User: The target is L-fucose mutarotase from Actinomycetes: MLLGIDPLLTGELLSALDAMGHSDGICVADAHFPAARLGRRVLDLPGAGTPAVVRAVRSVLPLDDTDPLDLMQPADDGRLPVQDELVTAARLDPAEARMVERHAFYDLAARCFVVVRTGETRTYGNAIVRKGVVPAAREGA

The starting binder is a nanobody: DVQLQESGGGLVQAGGSLRLSCAASGSLDSFDIVGWWRQAPGKEREFVARITSSRSIKLADSVKGRFTISIDSAENTLALQMNRLKPEDTAVYYCFADLTGEYWGQGTQVTVSS

This is the structural model for those sequences.
């Protein structure tokens, strides 16, 4: 736990986020998601929900310009309340969130730099956030 | 904290133009995203336009072809040029900037009379 850093950003998670390159994805997975099977690197945050983890990640991670946020398309068309929370947590225009069919989402998650396995019990509570370019350092405050 | 101050709002006839400006106390180039949202009475705040640090621009479909977003790095101001205004563009327009969290201006009223 560090001053100015969200408590959910553990040393292991910070290390992964720093190591990600431009357009690399982090998959923030609900408790139903096959993280252990698909993930190249799996980190566990079982006490957290996916919107809280996305919010924490977004406190240090800039968004990719092209495909900043992928959400898993529910079986019925539309967007579930947990997915509205994920969009809000990412601080993103809802129109920029891409809805991805379930099996395609698995394929994208398998290519992510890291998968965070959470305790989110709501179904379709998964997101892939892609890293942008860190802008120039701010002068003044 | 970064302070954002909008100007340029007002009353205009349909078909007219307005240019909104947003001055910032810190460099606009240091944010991941800067842009404009608007809120009509009784409605949720809605996206209008944004420009990223890499100068990628996105406009809401409802304003494409009519609105232009730009940054003047020399003057450190964000602008929204609004042309061919419609009554449905009537709203409070908010400047925003985002990096590790979001900053909002206080808003400027734009009223488009028919």
């Amino acid at each position: 736990m560090l001053l100015g850093i969200d408590p959910l950003l553990t040393g292991e998670l910070l290390s992964a986020l720093d190591a990600m390159g431009h357009s690399d994805g982090i998959c923030v997975a609900d408790a139903h998601f096959p993280a252990a099977r698909l993930g190249r690197r799996v980190l566990d945050l079982p006490g957290a929900g996916t919107p809280a983890v996305v919010r924490a990640v977004r406190s240090v991670l800039p968004l990719d310009d092209t495909d900043p946020l992928d959400l898993m398309q529910p079986a019925d068309d539309g967007r579930l309340p947990v997915q509205d929370e994920l969009v809000t947590a990412a601080r993103l225009d809802p129109a920029e969130a891409r809805m991805v069919e379930r099996h395609a989402f698995y394929d994208l998650a398998a290519r992510c730099f890291v998968v965070v396995r959470t305790g989110e019990t709501r179904t379709y509570g998964n997101a892939i956030v892609r890293k942008g370019v860190v802008p120039a350092a701010r002068e003044g405050a | 904290d970064v302070q954002l101050q909008e100007s340029g709002g007002g009353l205009v006839q349909a078909g007219g133009s307005l240019r909104l400006s947003c001055a910032a106390s810190g460099s606009l180039d240091s944010f991941d995203i800067v842009g404009w949202w608007r809120q009509a009475p009784g409605k949720e705040r809605e996206f209008v336009a944004r420009i990223t640090s890499s100068r990628s621009i996105k406009l809401a479909d409802s304003v494409k072809g009519r609105f232009t977003i730009s940054i003047d790095s020399a003057e450190n101001t964000l602008a929204l040029q609004m042309n061919r205004l419609k009554p449905e563009d009537t709203a409070v327009y908010y400047c925003f900037a985002d990096l590790t969290g979001e900053y909002w201006g206080q808003g400027t009223q734009v009223t488009v009379s028919s």

Where do they meet?

Expert: The nanobody covers target residues Arg58 to Asp65, Arg91 to Glu96, and the loop around Pro135. Numbering runs sequentially along each chain, without an antibody scheme. Every structure and outcome here is computed rather than measured.

User: How does changing the binder's aspartate 98 to tryptophan and tyrosine 103 to glutamate rank against the start?

Expert: The start is predicted to bind more strongly, and the mutant has no reliable pose. In CDR3, Asp98 forms salt bridges with target Arg58 and Arg91, while Tyr103 makes no steady contact. Losing those bridges is a plausible cause.

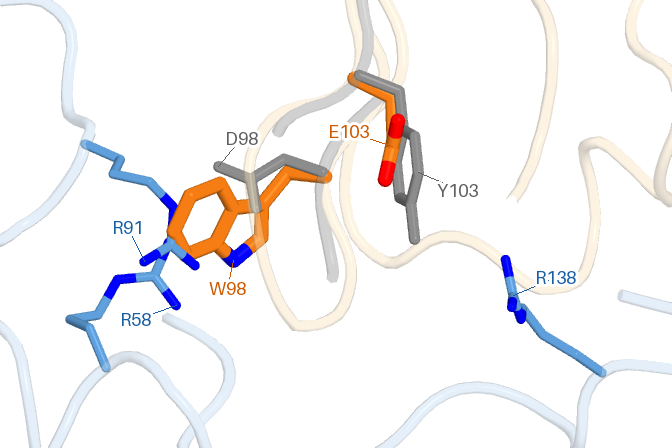
Aspartate 98 to tryptophan and tyrosine 103 to glutamate, overlaid on the earlier pose near target Arg58 and Arg91, with old side chains gray, new ones orange and target residues blue. Dashes in these pictures mark polar contacts in a single prediction; the discussion ignores those that don't recur across predictions.

User: Should I expect arginine 50 to proline with leucine 99 to serine to change binding?

Expert: Yes, for the worse, in a prediction that finds no dependable pose. Proline cannot keep the salt bridge from CDR2's Arg50 to target Glu96. Leu99 packs against target Pro135 and hydrogen-bonds through its backbone to Arg91, and serine offers less greasy surface. Either loss could matter.

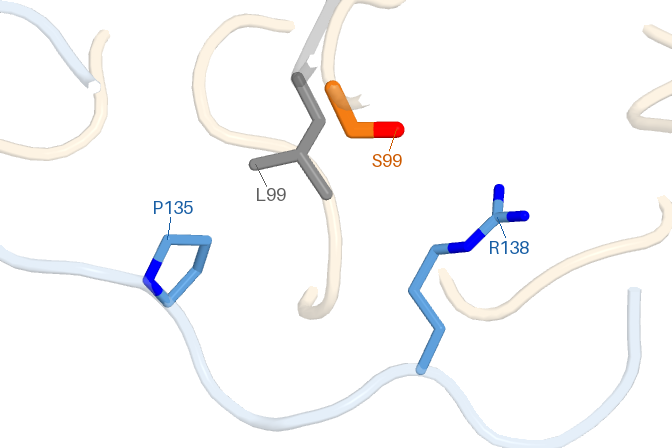
Leucine 99 to serine, overlaid on the earlier pose near target Pro135 and Arg138.

User: How does aspartate 32 to asparagine with glycine 101 to arginine alter the interaction?

Expert: The modelled interaction is enhanced, making this the best design so far. In CDR1, Asn32 keeps the aspartate's packing on target Pro62 and hydrogen bond to the Leu63 backbone. Arg101, like the glycine, only grazes target Arg91. These contacts don't explain the gain.

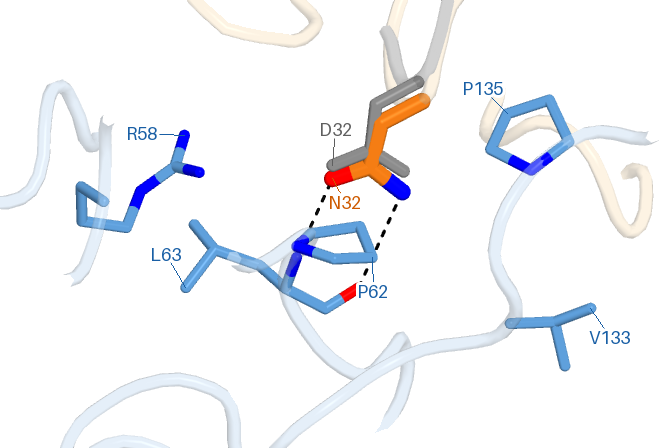
Aspartate 32 to asparagine, beside target Pro62 and Leu63.

User: Is glycine 26 to histidine a gain, a loss or neutral?

Expert: Neutral, as predicted, so Gly26 stays. This CDR1 position goes from no steady contact to merely brushing target Glu139.

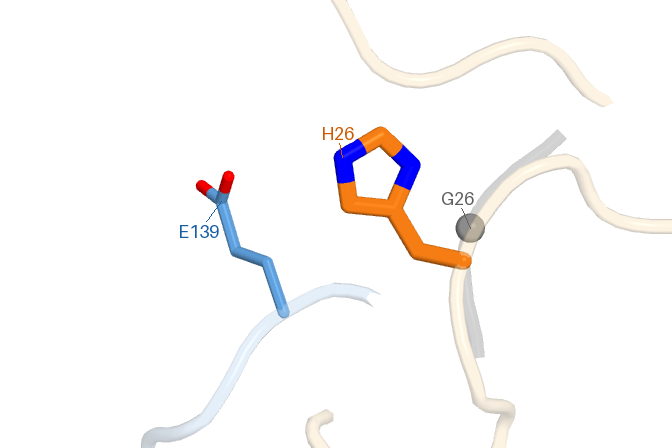
Glycine 26 to histidine, near target Glu139.

User: Rank asparagine 32 to arginine with serine 54 to tyrosine against the best design so far.

Expert: The mutant is predicted to bind far more weakly, with no trustworthy pose. Asn32 lies against target Pro62 and Leu63, and CDR2's Ser54 near Asp65. Both replacements add bulk, so crowding is possible at either spot.

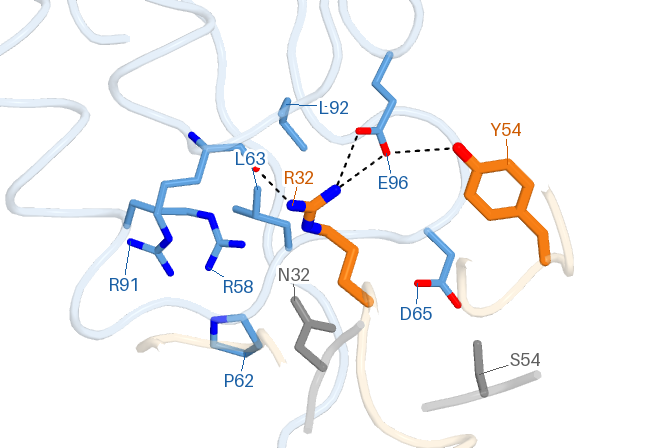
Asparagine 32 to arginine and serine 54 to tyrosine, with target Pro62, Leu63 and Asp65.

User: Would asparagine 32 to tyrosine with leucine 99 to serine leave binding intact?

Expert: No, predicted binding falls steeply and the pose becomes uncertain. A ring may not fit where Asn32 meets the target's Leu63 backbone, and serine would cover less of target Pro135.

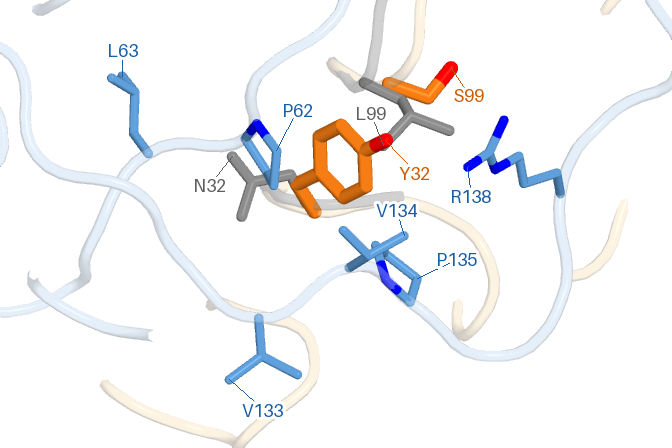
Asparagine 32 to tyrosine and leucine 99 to serine, overlaid on the earlier pose near target Pro62, Leu63 and Pro135.

User: What do aspartate 29 to arginine and arginine 101 to aspartate do together?

Expert: The computed interaction is greatly diminished, with no settled pose. Both reverse a charge, but Asp29 only skims target Pro135 and Arg101 only skims Arg91, so direct contacts don't account for it.

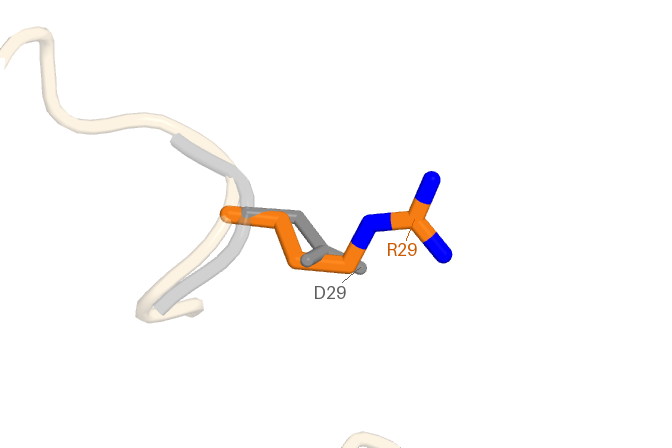
Aspartate 29 to arginine, with no target residue close enough to draw.

User: How would you label glycine 26 to asparagine with leucine 99 to methionine?

Expert: A large predicted loss, without a reliable pose. Gly26 has no steady contact and tolerates histidine, so suspicion falls on methionine, which may fit target Pro135 less well than branched leucine.

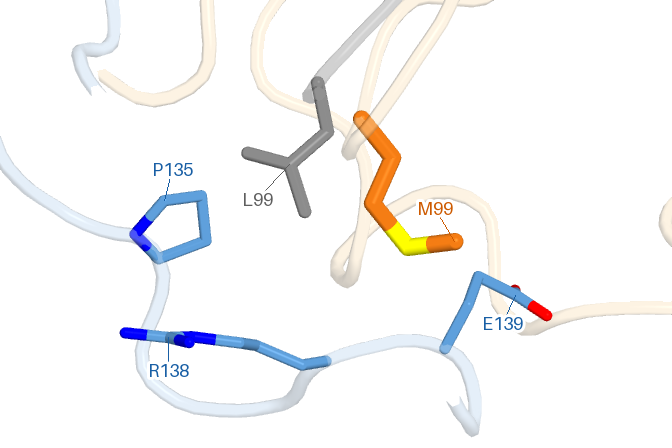
Leucine 99 to methionine, overlaid on the earlier pose near target Pro135 and Arg138.

User: Which is stronger, the best design so far or asparagine 32 to tyrosine with leucine 99 to methionine?

Expert: The best design so far, by a wide predicted margin. The mutant has no convincing pose. The contacts with target Pro62, Leu63 and Pro135 are again at stake, and the two replacements can't be separated.

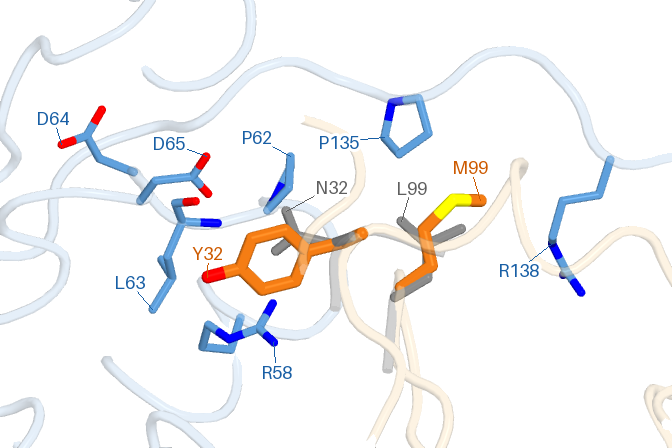
Asparagine 32 to tyrosine and leucine 99 to methionine, with target Pro62, Leu63 and Pro135.

User: Should arginine 50 to lysine change binding?

Expert: Yes, for the better in the prediction, and it is carried forward. Lys50 keeps the salt bridge to target Glu96. Binder Ser53 gains a hydrogen bond to the target's Val133 backbone, and binder Lys58 switches its bridge from Asp93 to Glu96. The smaller cation may let its neighbours settle.

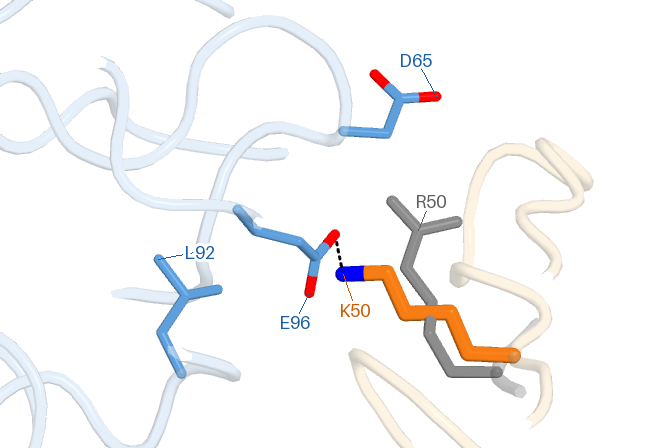
Arginine 50 to lysine, beside target Glu96.

User: How does lysine 58 to tyrosine affect the interaction?

Expert: It is predicted to diminish it. This CDR2 position trades its salt bridge with target Glu96 for a hydrogen bond to the Asp65 backbone. Binder Trp37 also loses its packing on target Asp93, and Thr100 its backbone bond to Arg91. A cation seems better suited to this acidic patch.

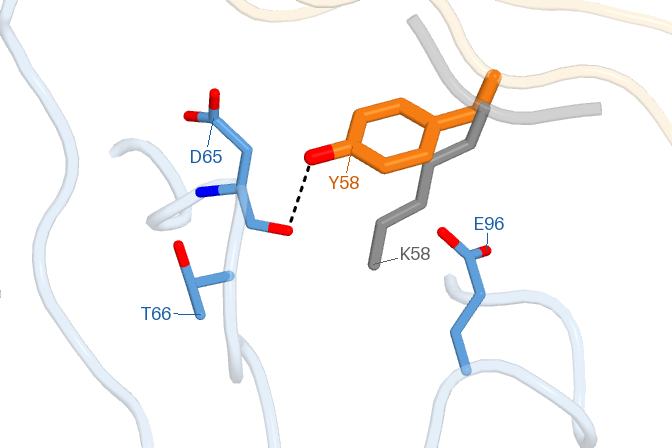
Lysine 58 to tyrosine, with target Asp65 and Glu96.

User: Gain, loss or neutral for asparagine 32 to aspartate with lysine 50 to arginine?

Expert: A predicted loss. Both reversions keep their own contacts, but binder Ser53 and Thr100 lose hydrogen bonds to target Val133 and Arg91. New packing between binder Asp98 and Arg91 apparently doesn't compensate.

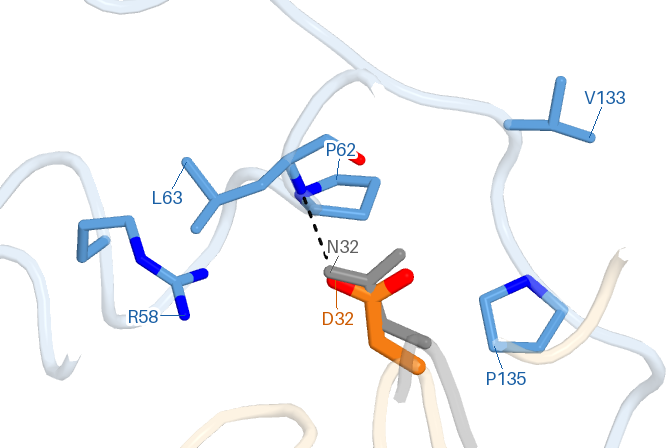
Asparagine 32 to aspartate, beside target Pro62 and Leu63.

User: Where does lysine 50 to arginine with serine 54 to leucine rank?

Expert: It is predicted to bind more strongly and becomes the best design so far. Arg50 still bridges to target Glu96. Leu54 packs against target Asp65 and Val133, which serine hardly reaches, while binder Ser53 swaps its Val133 bond for packing on Pro135. Since arginine alone trails lysine, leucine's added surface probably supplies the gain.

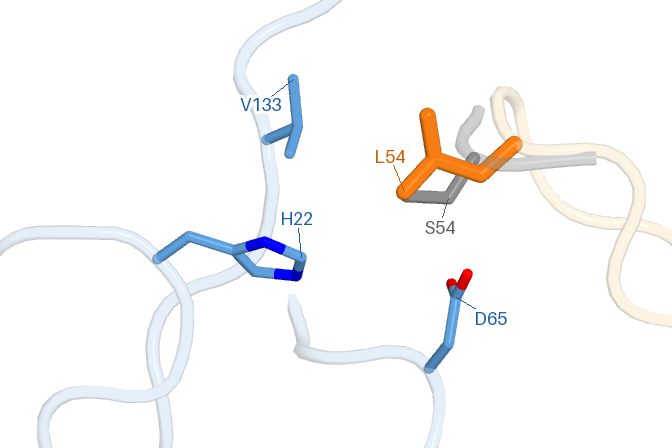
Serine 54 to leucine, with target His22, Asp65 and Val133.

User: In this background, does lysine 58 to tyrosine leave binding intact?

Expert: No, predicted binding weakens. Lysine packs against target Glu96, which tyrosine scarcely reaches. Binder Arg50 and Ser56 gain contacts with Glu96 and Asp65, but Trp37, Ser53 and Thr100 lose theirs with Asp93, Pro135 and Arg91.

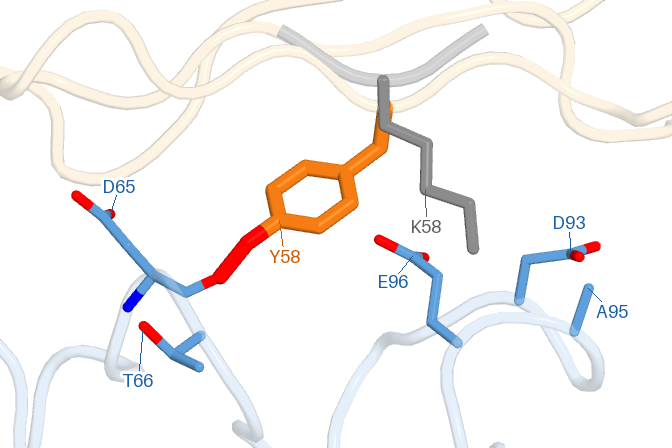
Lysine 58 to tyrosine, with target Asp93 and Glu96.

User: What does isoleucine 33 to arginine do?

Expert: It enhances the modelled interaction and is kept. In CDR1, isoleucine only grazes target Leu63. Arginine packs against it, hydrogen-bonds to the Asp64 backbone and forms a salt bridge with Glu96. Its length and charge appear to suit this acidic surface.

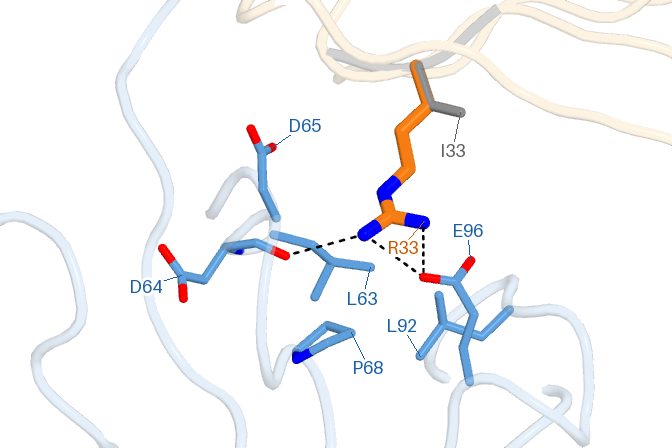
Isoleucine 33 to arginine, with target Leu63, Asp64 and Glu96.

User: How would you label serine 53 to asparagine with threonine 100 to serine?

Expert: A predicted gain, and both are carried forward. Asn53 keeps the packing on target Pro135 and adds a hydrogen bond to the Val133 backbone. Ser100 only brushes target Ser59, where threonine packs. The new bond may be responsible, though neither replacement appears alone.

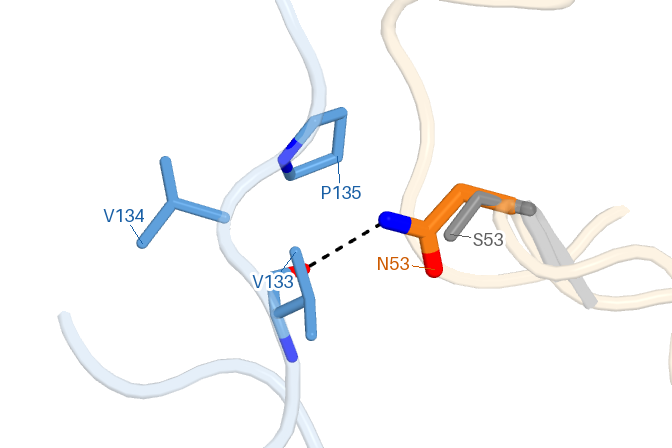
Serine 53 to asparagine, with target Val133 and Pro135.

User: Rank serine 30 to tryptophan with leucine 54 to arginine against the best design so far.

Expert: They look equivalent in predicted binding, so neither replacement is kept. Trp30 packs against target Arg138, whereas serine skims Pro135 and Ala136. Arg54 retains leucine's contacts, reaches target His22 and forms a salt bridge with Asp65. The cost of stripping water from these groups may offset the extra contacts.

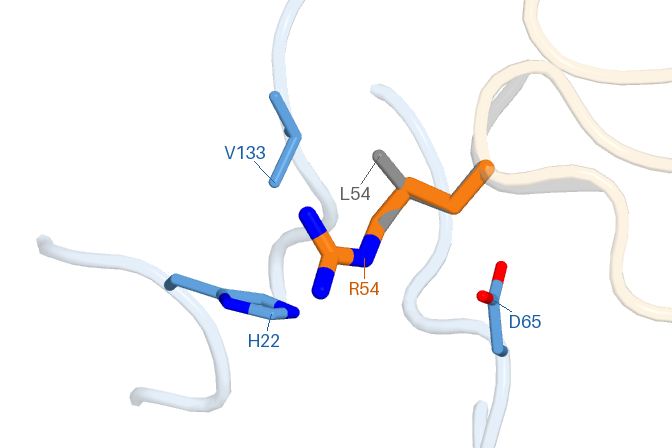
Leucine 54 to arginine, with target His22, Asp65 and Val133.

User: Should leucine 54 to threonine with aspartate 98 to asparagine change binding?

Expert: Yes, for the worse, by prediction. Thr54 still touches target Val133 but hydrogen-bonds to Asp65 instead of packing on it. Asn98 trades salt bridges with target Arg58 and Arg91 for hydrogen bonds to Arg91 alone. Lost charge pairing is a plausible cause, though the smaller threonine may contribute.

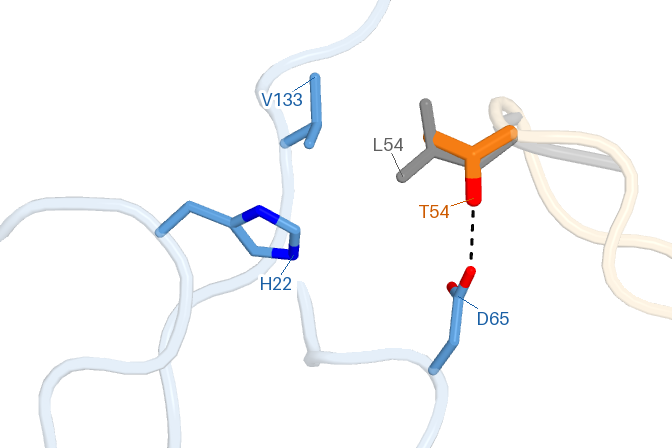
Leucine 54 to threonine, with target Asp65 and Val133.

User: Which design is best overall?

Expert: The one carrying Asn32, Arg33, Asn53, Leu54, Ser100 and Arg101, with Arg50 restored. It has a confidently modelled interface and is predicted to bind far better than the start: DVQLQESGGGLVQAGGSLRLSCAASGSLDSFNRVGWWRQAPGKEREFVARITNLRSIKLADSVKGRFTISIDSAENTLALQMNRLKPEDTAVYYCFADLSREYWGQGTQVTVSS

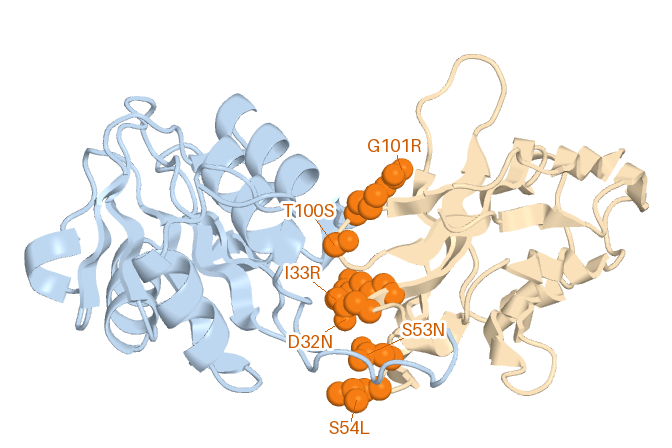
The final complex, with the target pale blue, the binder pale orange and side chains that differ from the start as orange spheres.

User: What does this target want from a binder?

Expert: The predictions favor matched charges: binder Arg33, a cation at 50 and Lys58 facing target Glu96, and binder Asp98 facing target Arg58 and Arg91. They favor compact asparagines at 32 and 53, bonding to the target's Leu63 and Val133 backbones. Packing comes from binder Leu54 on target Asp65 and Val133, Leu99 on Pro135, and framework Trp37 and Phe47 on Asp93.

They disfavor tyrosine at binder position 58. On evidence from paired replacements only, they also discourage bulk at 32, proline at 50, removing the charge at 98, replacing Leu99, and reversing the charges at 29 and 101 together.